# Side-chain substitutions in a minibinder against a PTS EIIB protein

The binder covers a patch of helices and loops on a PTS EIIB type-3 domain-containing protein from Clostridium. This surface mixes glycines, which leave backbone accessible, with aliphatic side chains and scattered charges. All structures and binding effects here are computed, and no design has been made or tested.

Target sequence: MKKVLVMCKGTGQSIAFKKATLEFAEKNTLDIEWIFANENQYGEIVEKDNIDLVLISPEMLVVDAKVKKDLDLKGIKYYSAKGSDFGLRRIDTIVTAIKPLLG

Starting minibinder, 94 residues: GLEEYEREFREALEEARRSGNPEALATAEGLRDILAMGRDPESRRKAEEFFEEAARDNPEFARRSGGRPVPAEEYLDQFSRRYLAVIRRRAAEQ

In silico complex, binder last:
């Protein structure tokens, strides 16, 4: 099972995104474990778990350059979701984009 | 409003272009996407429906938002202001 870490801040947008993602994954029987965390939590998670990809939400804007640099140093793949895809629950578009990165 | 952010976006995009800083340019493209979503009435309506649904189904979210969903315009305002500040900061750092 692949593990995708979604970096988000628990806003209304990210709560809606989480609900839509889990519903889509269940409906489509995706072999993906979804983990949700903020910028203060992700470091420990990537150290303890085998994270296959970090999905960076637009909520991470202020810190995303620092996060990408950190993930590059750790050899962890990432994908930055477009604001429109994130905000409009375009889960199928996002999953299509990340599947090649999951291997 | 949205017209104000579009005007400020054009100015910030020019600053990013002059700087040549790829992070400033990437941030500007992100703001362009957010503003395009804000201009489309169907996208705005869908986003507001999404927030209302989340508030109904999630007591923590309802508590944080004062018992009501945050309108899409207010959310776009918060993101646009933040994006503009980051674009200008990154452009100036080059």
């Amino acid at each position: 099972m692949k593990k995708v870490l979604v970096m988000c801040k628990g806003t209304g947008q990210s709560i809606a995104f989480k609900k839509a993602t889990l519903e889509f994954a269940e409906k489509n029987t995706l072999d993906i474990e979804w983990i949700f965390a903020n910028e203060n939590q992700y470091g420990e998670i990537v150290e303890k778990d085998n994270i296959d990809l970090v999905l960076i939400s637009p909520e991470m804007l202020v810190v995303d350059a620092k996060v990408k640099k950190d993930l590059d140093l750790k050899g962890i793949k990432y994908y930055s979701a477009k604001g429109s895809d994130f905000g409009l629950r375009r889960i199928d578009t996002i999953v299509t984009a990340i599947k090649p990165l999951l291997g | 409003g949205l017209e104000e952010y579009e005007r400020e976006f054009r100015e910030a995009l020019e600053e990013a272009r002059r700087s040549g800083n790829p992070e400033a340019l990437a941030t500007a493209e992100g703001l362009r996407d957010i503003l395009a979503m804000g201009r489309d009435p169907e996208s705005r309506r869908k986003a507001e429906e999404f927030f209302e649904e989340a508030a109904r189904d999630n007591p923590e979210f309802a508590r944080r938002s004062g018992g009501r969903p945050v309108p899409a315009e207010e959310y776009l305002d918060q993101f646009s202001r933040r994006y503009l500040a980051v674009i200008r900061r990154r452009a100036a750092e080059q």

Target residues are always labelled as such, and all others belong to the binder. Initially, binder helix 2 meets target Ser84, helix 3 crosses target Ala16 and Lys19, helix 4 covers target Gly12, and helix 5 rests on target Leu61. Each trial modifies the current lead, the best design so far.

## Trial 1: D33N/F50W/Y75S

The D33N/F50W/Y75S variant is predicted to bind the target worse. In the current lead, Asp33 hydrogen-bonds to target Ser84, Phe50 lies against target Ala16 and Arg89, and Tyr75 meets target Gln13. The variant cannot be placed reliably, so the cause remains open.

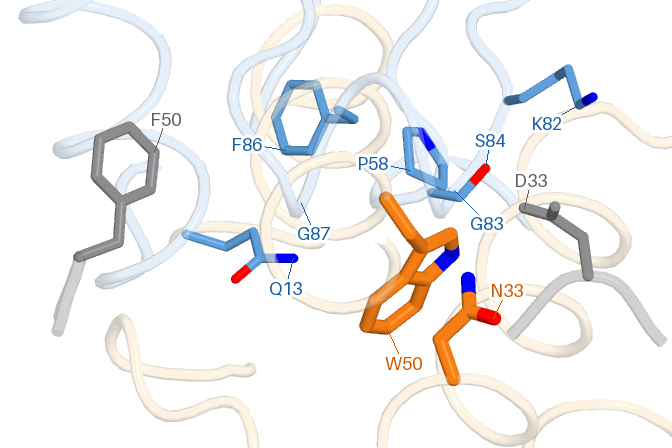
F50W and D33N laid onto the earlier pose near target Gln13 and Ser84, with old side chains gray, new ones orange and target residues blue. In every panel, a dashed line is a polar contact in that particular model; the description keeps to bonds found in a majority of the models.

## Trial 2: M37P/F50L/R82Y

Under M37P/F50L/R82Y, the predicted affinity moves downward. Met37 normally rests against target Ser84 and Leu88. Proline lacks a backbone hydrogen-bond donor and may distort helix 2, but there is no dependable model of the complex to check this against.

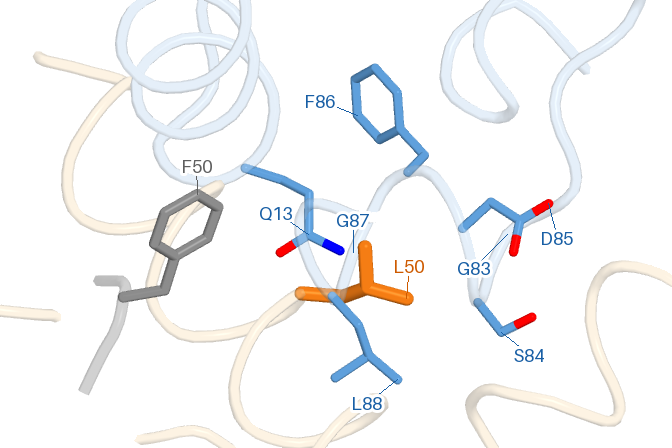
F50L laid onto the earlier pose near target Gln13, Gly87 and Leu88.

## Trial 3: S43W/F50E/Y75T

For the S43W/F50E/Y75T variant, the computed affinity holds roughly steady. Trp43 and Thr75 keep the contacts with target Leu88 and Gln13, respectively, while Glu50 adds a salt bridge to target Arg89. The cost of desolvating the carboxylate may offset that gain. The starting design remains the current lead.

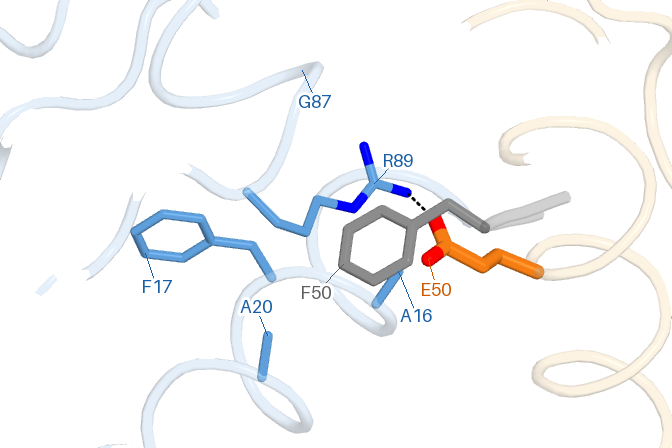
F50E beside target Ala16 and Arg89.

## Trial 4: F50A/F51D/F61Y

The binder receives F50A/F51D/F61Y. The predicted outcome is a large improvement, and this variant becomes the current lead. Phe61 rested only on target Gly12, whereas Tyr61 hydrogen-bonds to that glycine's backbone and also lies against target Thr11 and Ile15.

In helix 3, Ala50 largely withdraws from target Ala16 and Arg89, and Asp51 gives up target Gln13. Removing two bulky rings may let the helix settle better, although the three contributions cannot be separated.

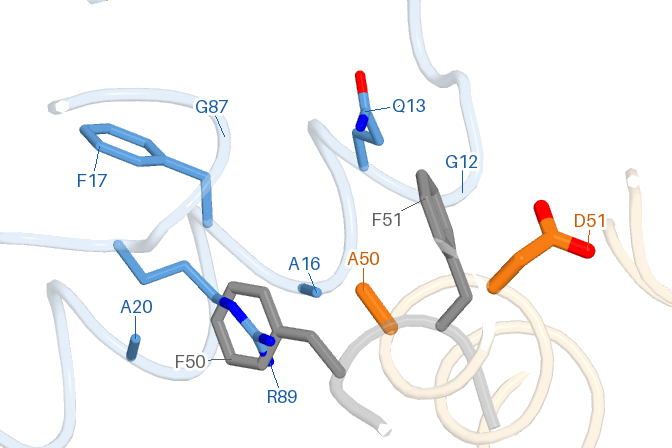
F50A and F51D near target Gly12, Gln13, Ala16 and Arg89.

## Trial 5: Y75L/R82A

The Y75L/R82A variant is predicted to bind better and becomes the current lead. In helix 5, Leu75 keeps tyrosine's contact with target Gln13, while position 82 remains marginal to the interface. The Ala47 backbone gains a hydrogen bond to the same glutamine, perhaps because the smaller leucine leaves it room to adjust.

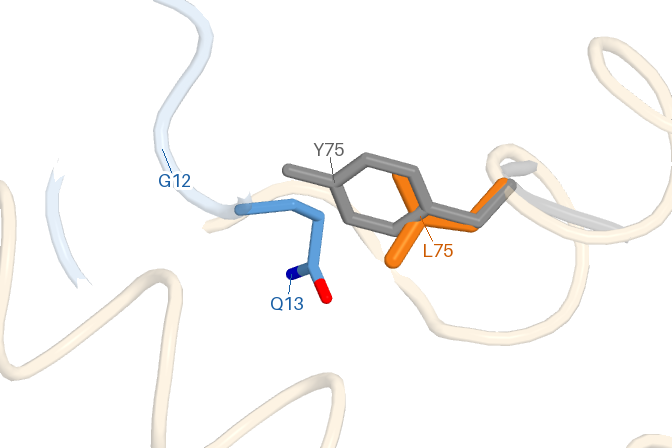
Y75L beside target Gly12 and Gln13.

## Trial 6: K46W/D57Q/Y61Q

Under K46W/D57Q/Y61Q, the modelled affinity falls sharply. The substitutions remove the lysine lying along target Leu88, the charge paired with target Lys19, and the ring covering target Gly12. Any of these losses could matter, and no reliable pose emerges to distinguish them.

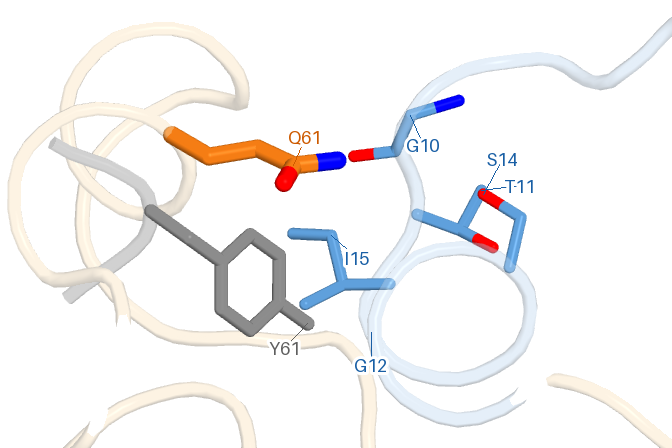
Y61Q laid onto the earlier pose near target Thr11, Gly12 and Ile15.

## Trial 7: A50L/E53N

For the A50L/E53N variant, the predicted affinity declines steeply. Leu50 reaches target Leu88 and Arg89, but Asn53 loses glutamate's salt bridges to target Lys19 and Arg89. Helix 2 also loses packing against target Leu61, Gly83 and Ser84, suggesting that added bulk in helix 3 disturbs the fit elsewhere.

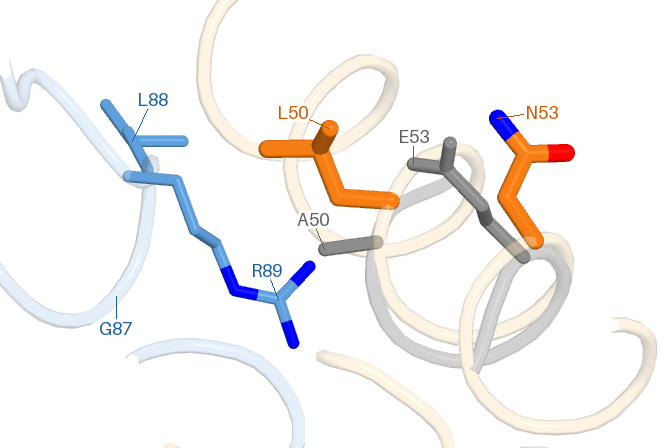
A50L and E53N near target Leu88 and Arg89, with the old binder laid onto the new pose.

## Trial 8: A50D/R89L

The next change is A50D/R89L. The computed outcome is a large decline in binding. Asp50 forms a salt bridge with target Arg89, but binder Lys46 now sits near that same positive charge, and Ala47 loses its hydrogen bond to target Gln13. These costs may outweigh the new pair. Binder Leu89 gives up only a glancing contact with target Val62.

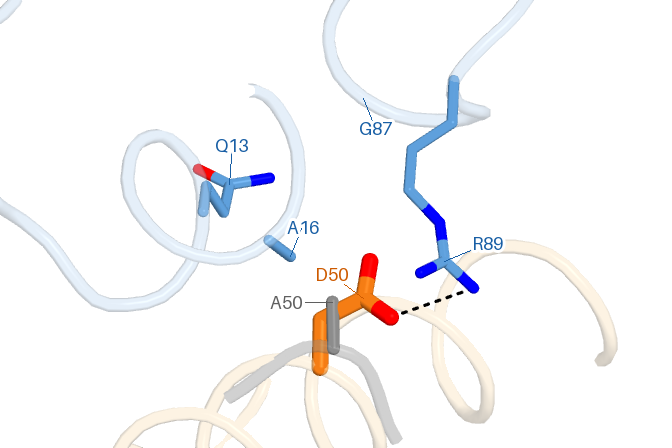
A50D beside target Gln13, Ala16 and Arg89.

## Trial 9: D33T/M37E/Y61F

The D33T/M37E/Y61F variant is predicted to bind far worse, and its placement is uncertain. Phe61 lacks the hydroxyl needed to bond to target Gly12, while both helix 2 substitutions replace partners of target Ser84. The loss therefore cannot be assigned to the hydroxyl alone.

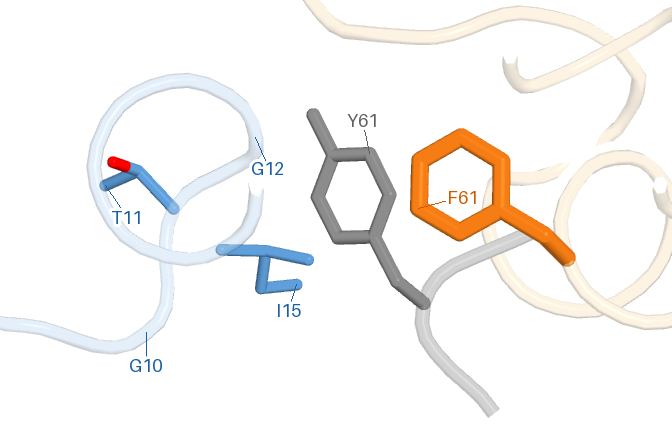
Y61F laid onto the earlier pose near target Thr11, Gly12 and Ile15.

## Trial 10: A50F/A54I

Under A50F/A54I, the expected affinity drops markedly. Phe50 reaches target Leu88 and Arg89, and Ile54 trades target Ile15 for target Gln13 and Ala16. Helix 2 loses the same packing as in trial 7, again suggesting that larger side chains on helix 3 gain local contact at the expense of overall fit.

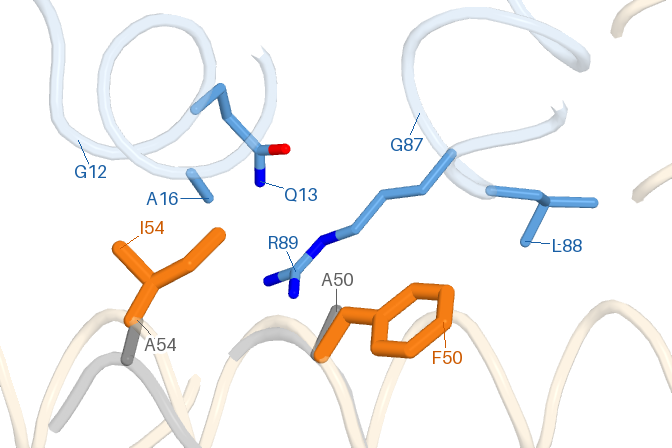
A54I and A50F near target Gln13, Ala16 and Leu88, with the old binder laid onto the new pose.

## Trial 11: S43R/N58G/R90Y

For the S43R/N58G/R90Y variant, the predicted affinity declines greatly. Ser43 and Asn58 only graze the target, whereas Arg90 forms a salt bridge with target Asp64 that tyrosine cannot reproduce. Gly58 may also loosen its loop. Without a trustworthy pose, both explanations are tentative.

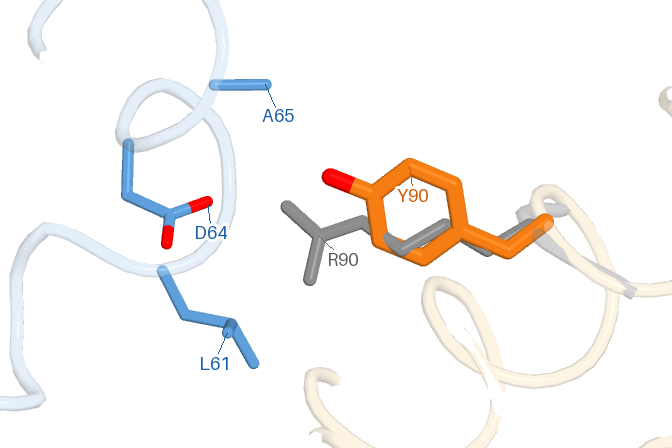
R90Y near target Leu61, Asp64 and Ala65.

## Trial 12: R68N/L75Y/F79M

The binder receives R68N/L75Y/F79M. The predicted outcome is much weaker binding. Tyr75 adds contact with target Thr11 and a hydrogen bond to target Glu59, Met79 keeps phenylalanine's contacts with target Pro58 and Glu59, and position 68 makes no lasting contact either way. Lys46 loses its packing against target Leu88, but the contacts do not explain so large a decline.

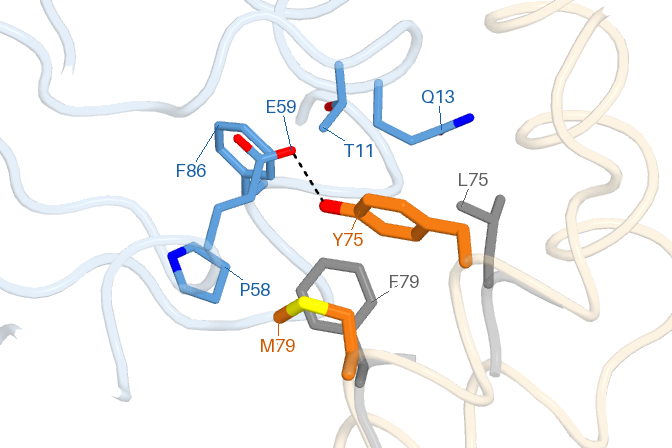
L75Y and F79M near target Thr11, Gln13, Pro58 and Glu59.

## Trial 13: K46W/Y61T/V86L

The K46W/Y61T/V86L variant is expected to bind far worse and has no well-defined pose. Threonine is probably too short to replace Tyr61 across target Thr11, Gly12 and Ile15. The larger Trp46 and Leu86 could also crowd target Leu88 and Leu61, respectively.

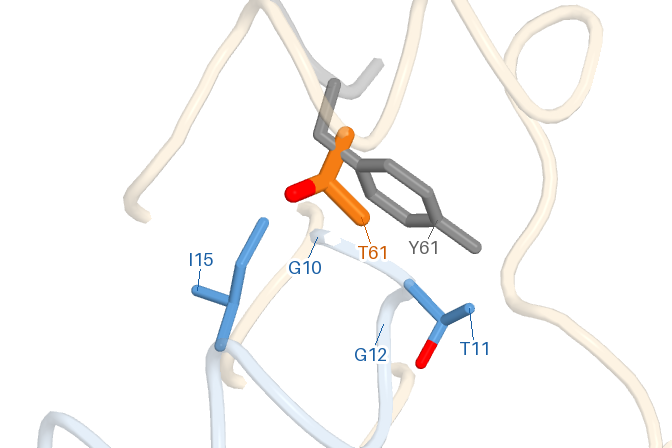
Y61T near target Thr11, Gly12 and Ile15.

## Trial 14: A50L/Y61R/R90V

Under A50L/Y61R/R90V, the computed affinity moves steeply downward. Arg61 keeps a hydrogen bond to target Gly12 but no longer covers target Thr11 and Ile15, and Val90 loses the salt bridge to target Asp64. The binder shifts, with Leu50 against target Leu88 and Arg89, and helix 2 again loses packing.

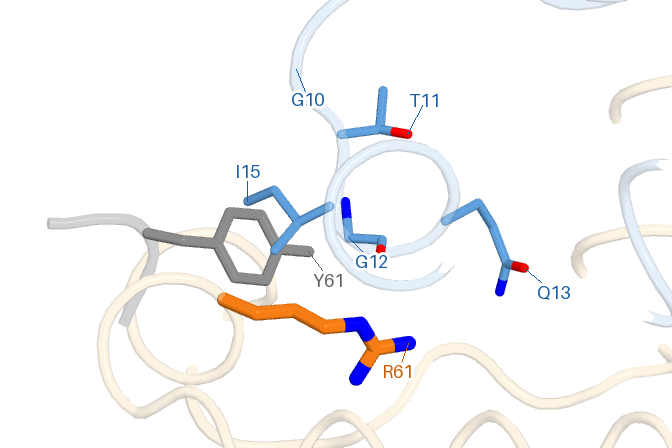
Y61R beside target Thr11, Gly12 and Ile15.

## Trial 15: N58D/Y61F/Y83D

For the N58D/Y61F/Y83D variant, the modelled affinity declines sharply. Phe61 removes the hydroxyl near target Gly12, while Asp58 and Asp83 introduce charges at positions facing the nonpolar target residues Ile15 and Leu61. All are plausible penalties, though the variant's placement is unresolved.

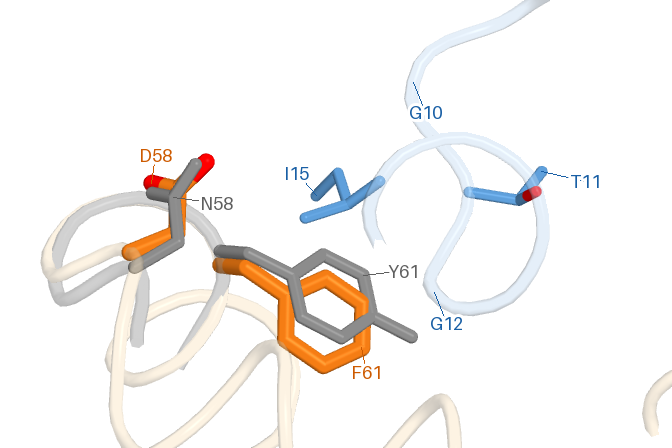
Y61F and N58D near target Gly12 and Ile15.

## Trial 16: A47L/F79M/A82R

The next change is A47L/F79M/A82R. The predicted outcome is an improvement, and this variant becomes the current lead. Leu47 retains the backbone hydrogen bond to target Gln13 and reaches target Gly87. Arg82 lies against target Leu61 and Val62, and binder Arg89 gains a hydrogen bond to that valine's backbone.

These gains apparently outweigh Met79's withdrawal from target Pro58 and Glu59 and some lost helix 2 packing, but no single substitution can take the credit.

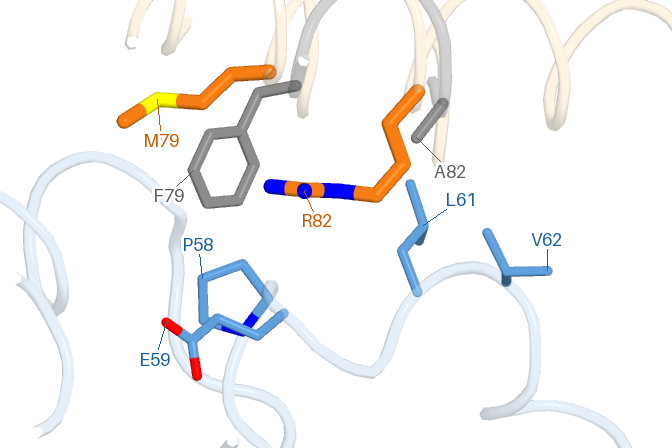
A82R and F79M near target Pro58, Glu59, Leu61 and Val62.

## The design carrying A47L/F50A/F51D/F61Y/Y75L/F79M

The trial 16 variant is the best overall and is predicted to bind far better than the start. It combines trials 4, 5 and 16, with position 82 returning to its original arginine.

Final sequence: GLEEYEREFREALEEARRSGNPEALATAEGLRDILAMGRDPESRRKLEEADEEAARDNPEYARRSGGRPVPAEELLDQMSRRYLAVIRRRAAEQ

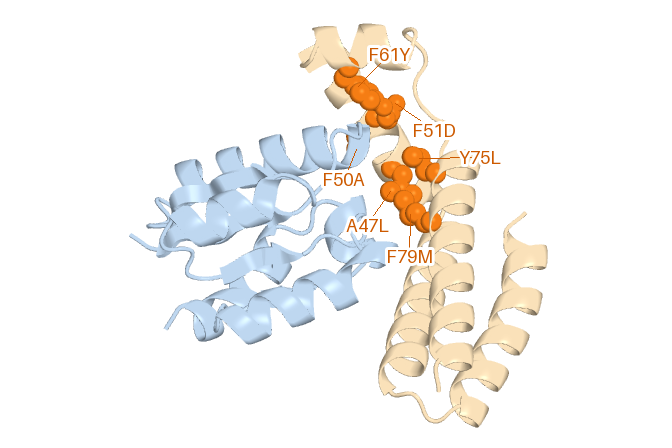
The final complex, with the target pale blue, the binder pale orange and side chains that differ from the start as orange spheres.

## What this target wants from a binder

The predictions favor tyrosine at binder position 61, combining a ring that covers target Thr11, Gly12 and Ile15 with a hydroxyl that can reach the backbone. Every variant replacing it fares far worse, although each carries other substitutions too. Along helix 3, the favored design has small alanines at 50 and 54, Leu47 against target Gly87, and Lys46 along target Leu88. Leu75 rests on target Gln13.

Complementary charges surround this packing: Glu53 and Asp57 pair with target Lys19, Glu53 also with target Arg89, and Arg90 with target Asp64. Asp33 hydrogen-bonds to target Ser84 beside the nonpolar Met37, while Arg82, Tyr83 and Val86 together cover target Leu61 and Val62.

The predictions disfavor combinations that enlarge positions 50 and 54, remove these salt bridges, put proline in helix 2, or set carboxylates against nonpolar surface. An added hydrogen bond or salt bridge does not ensure better predicted binding, so each local gain must be weighed against changes across the whole interface.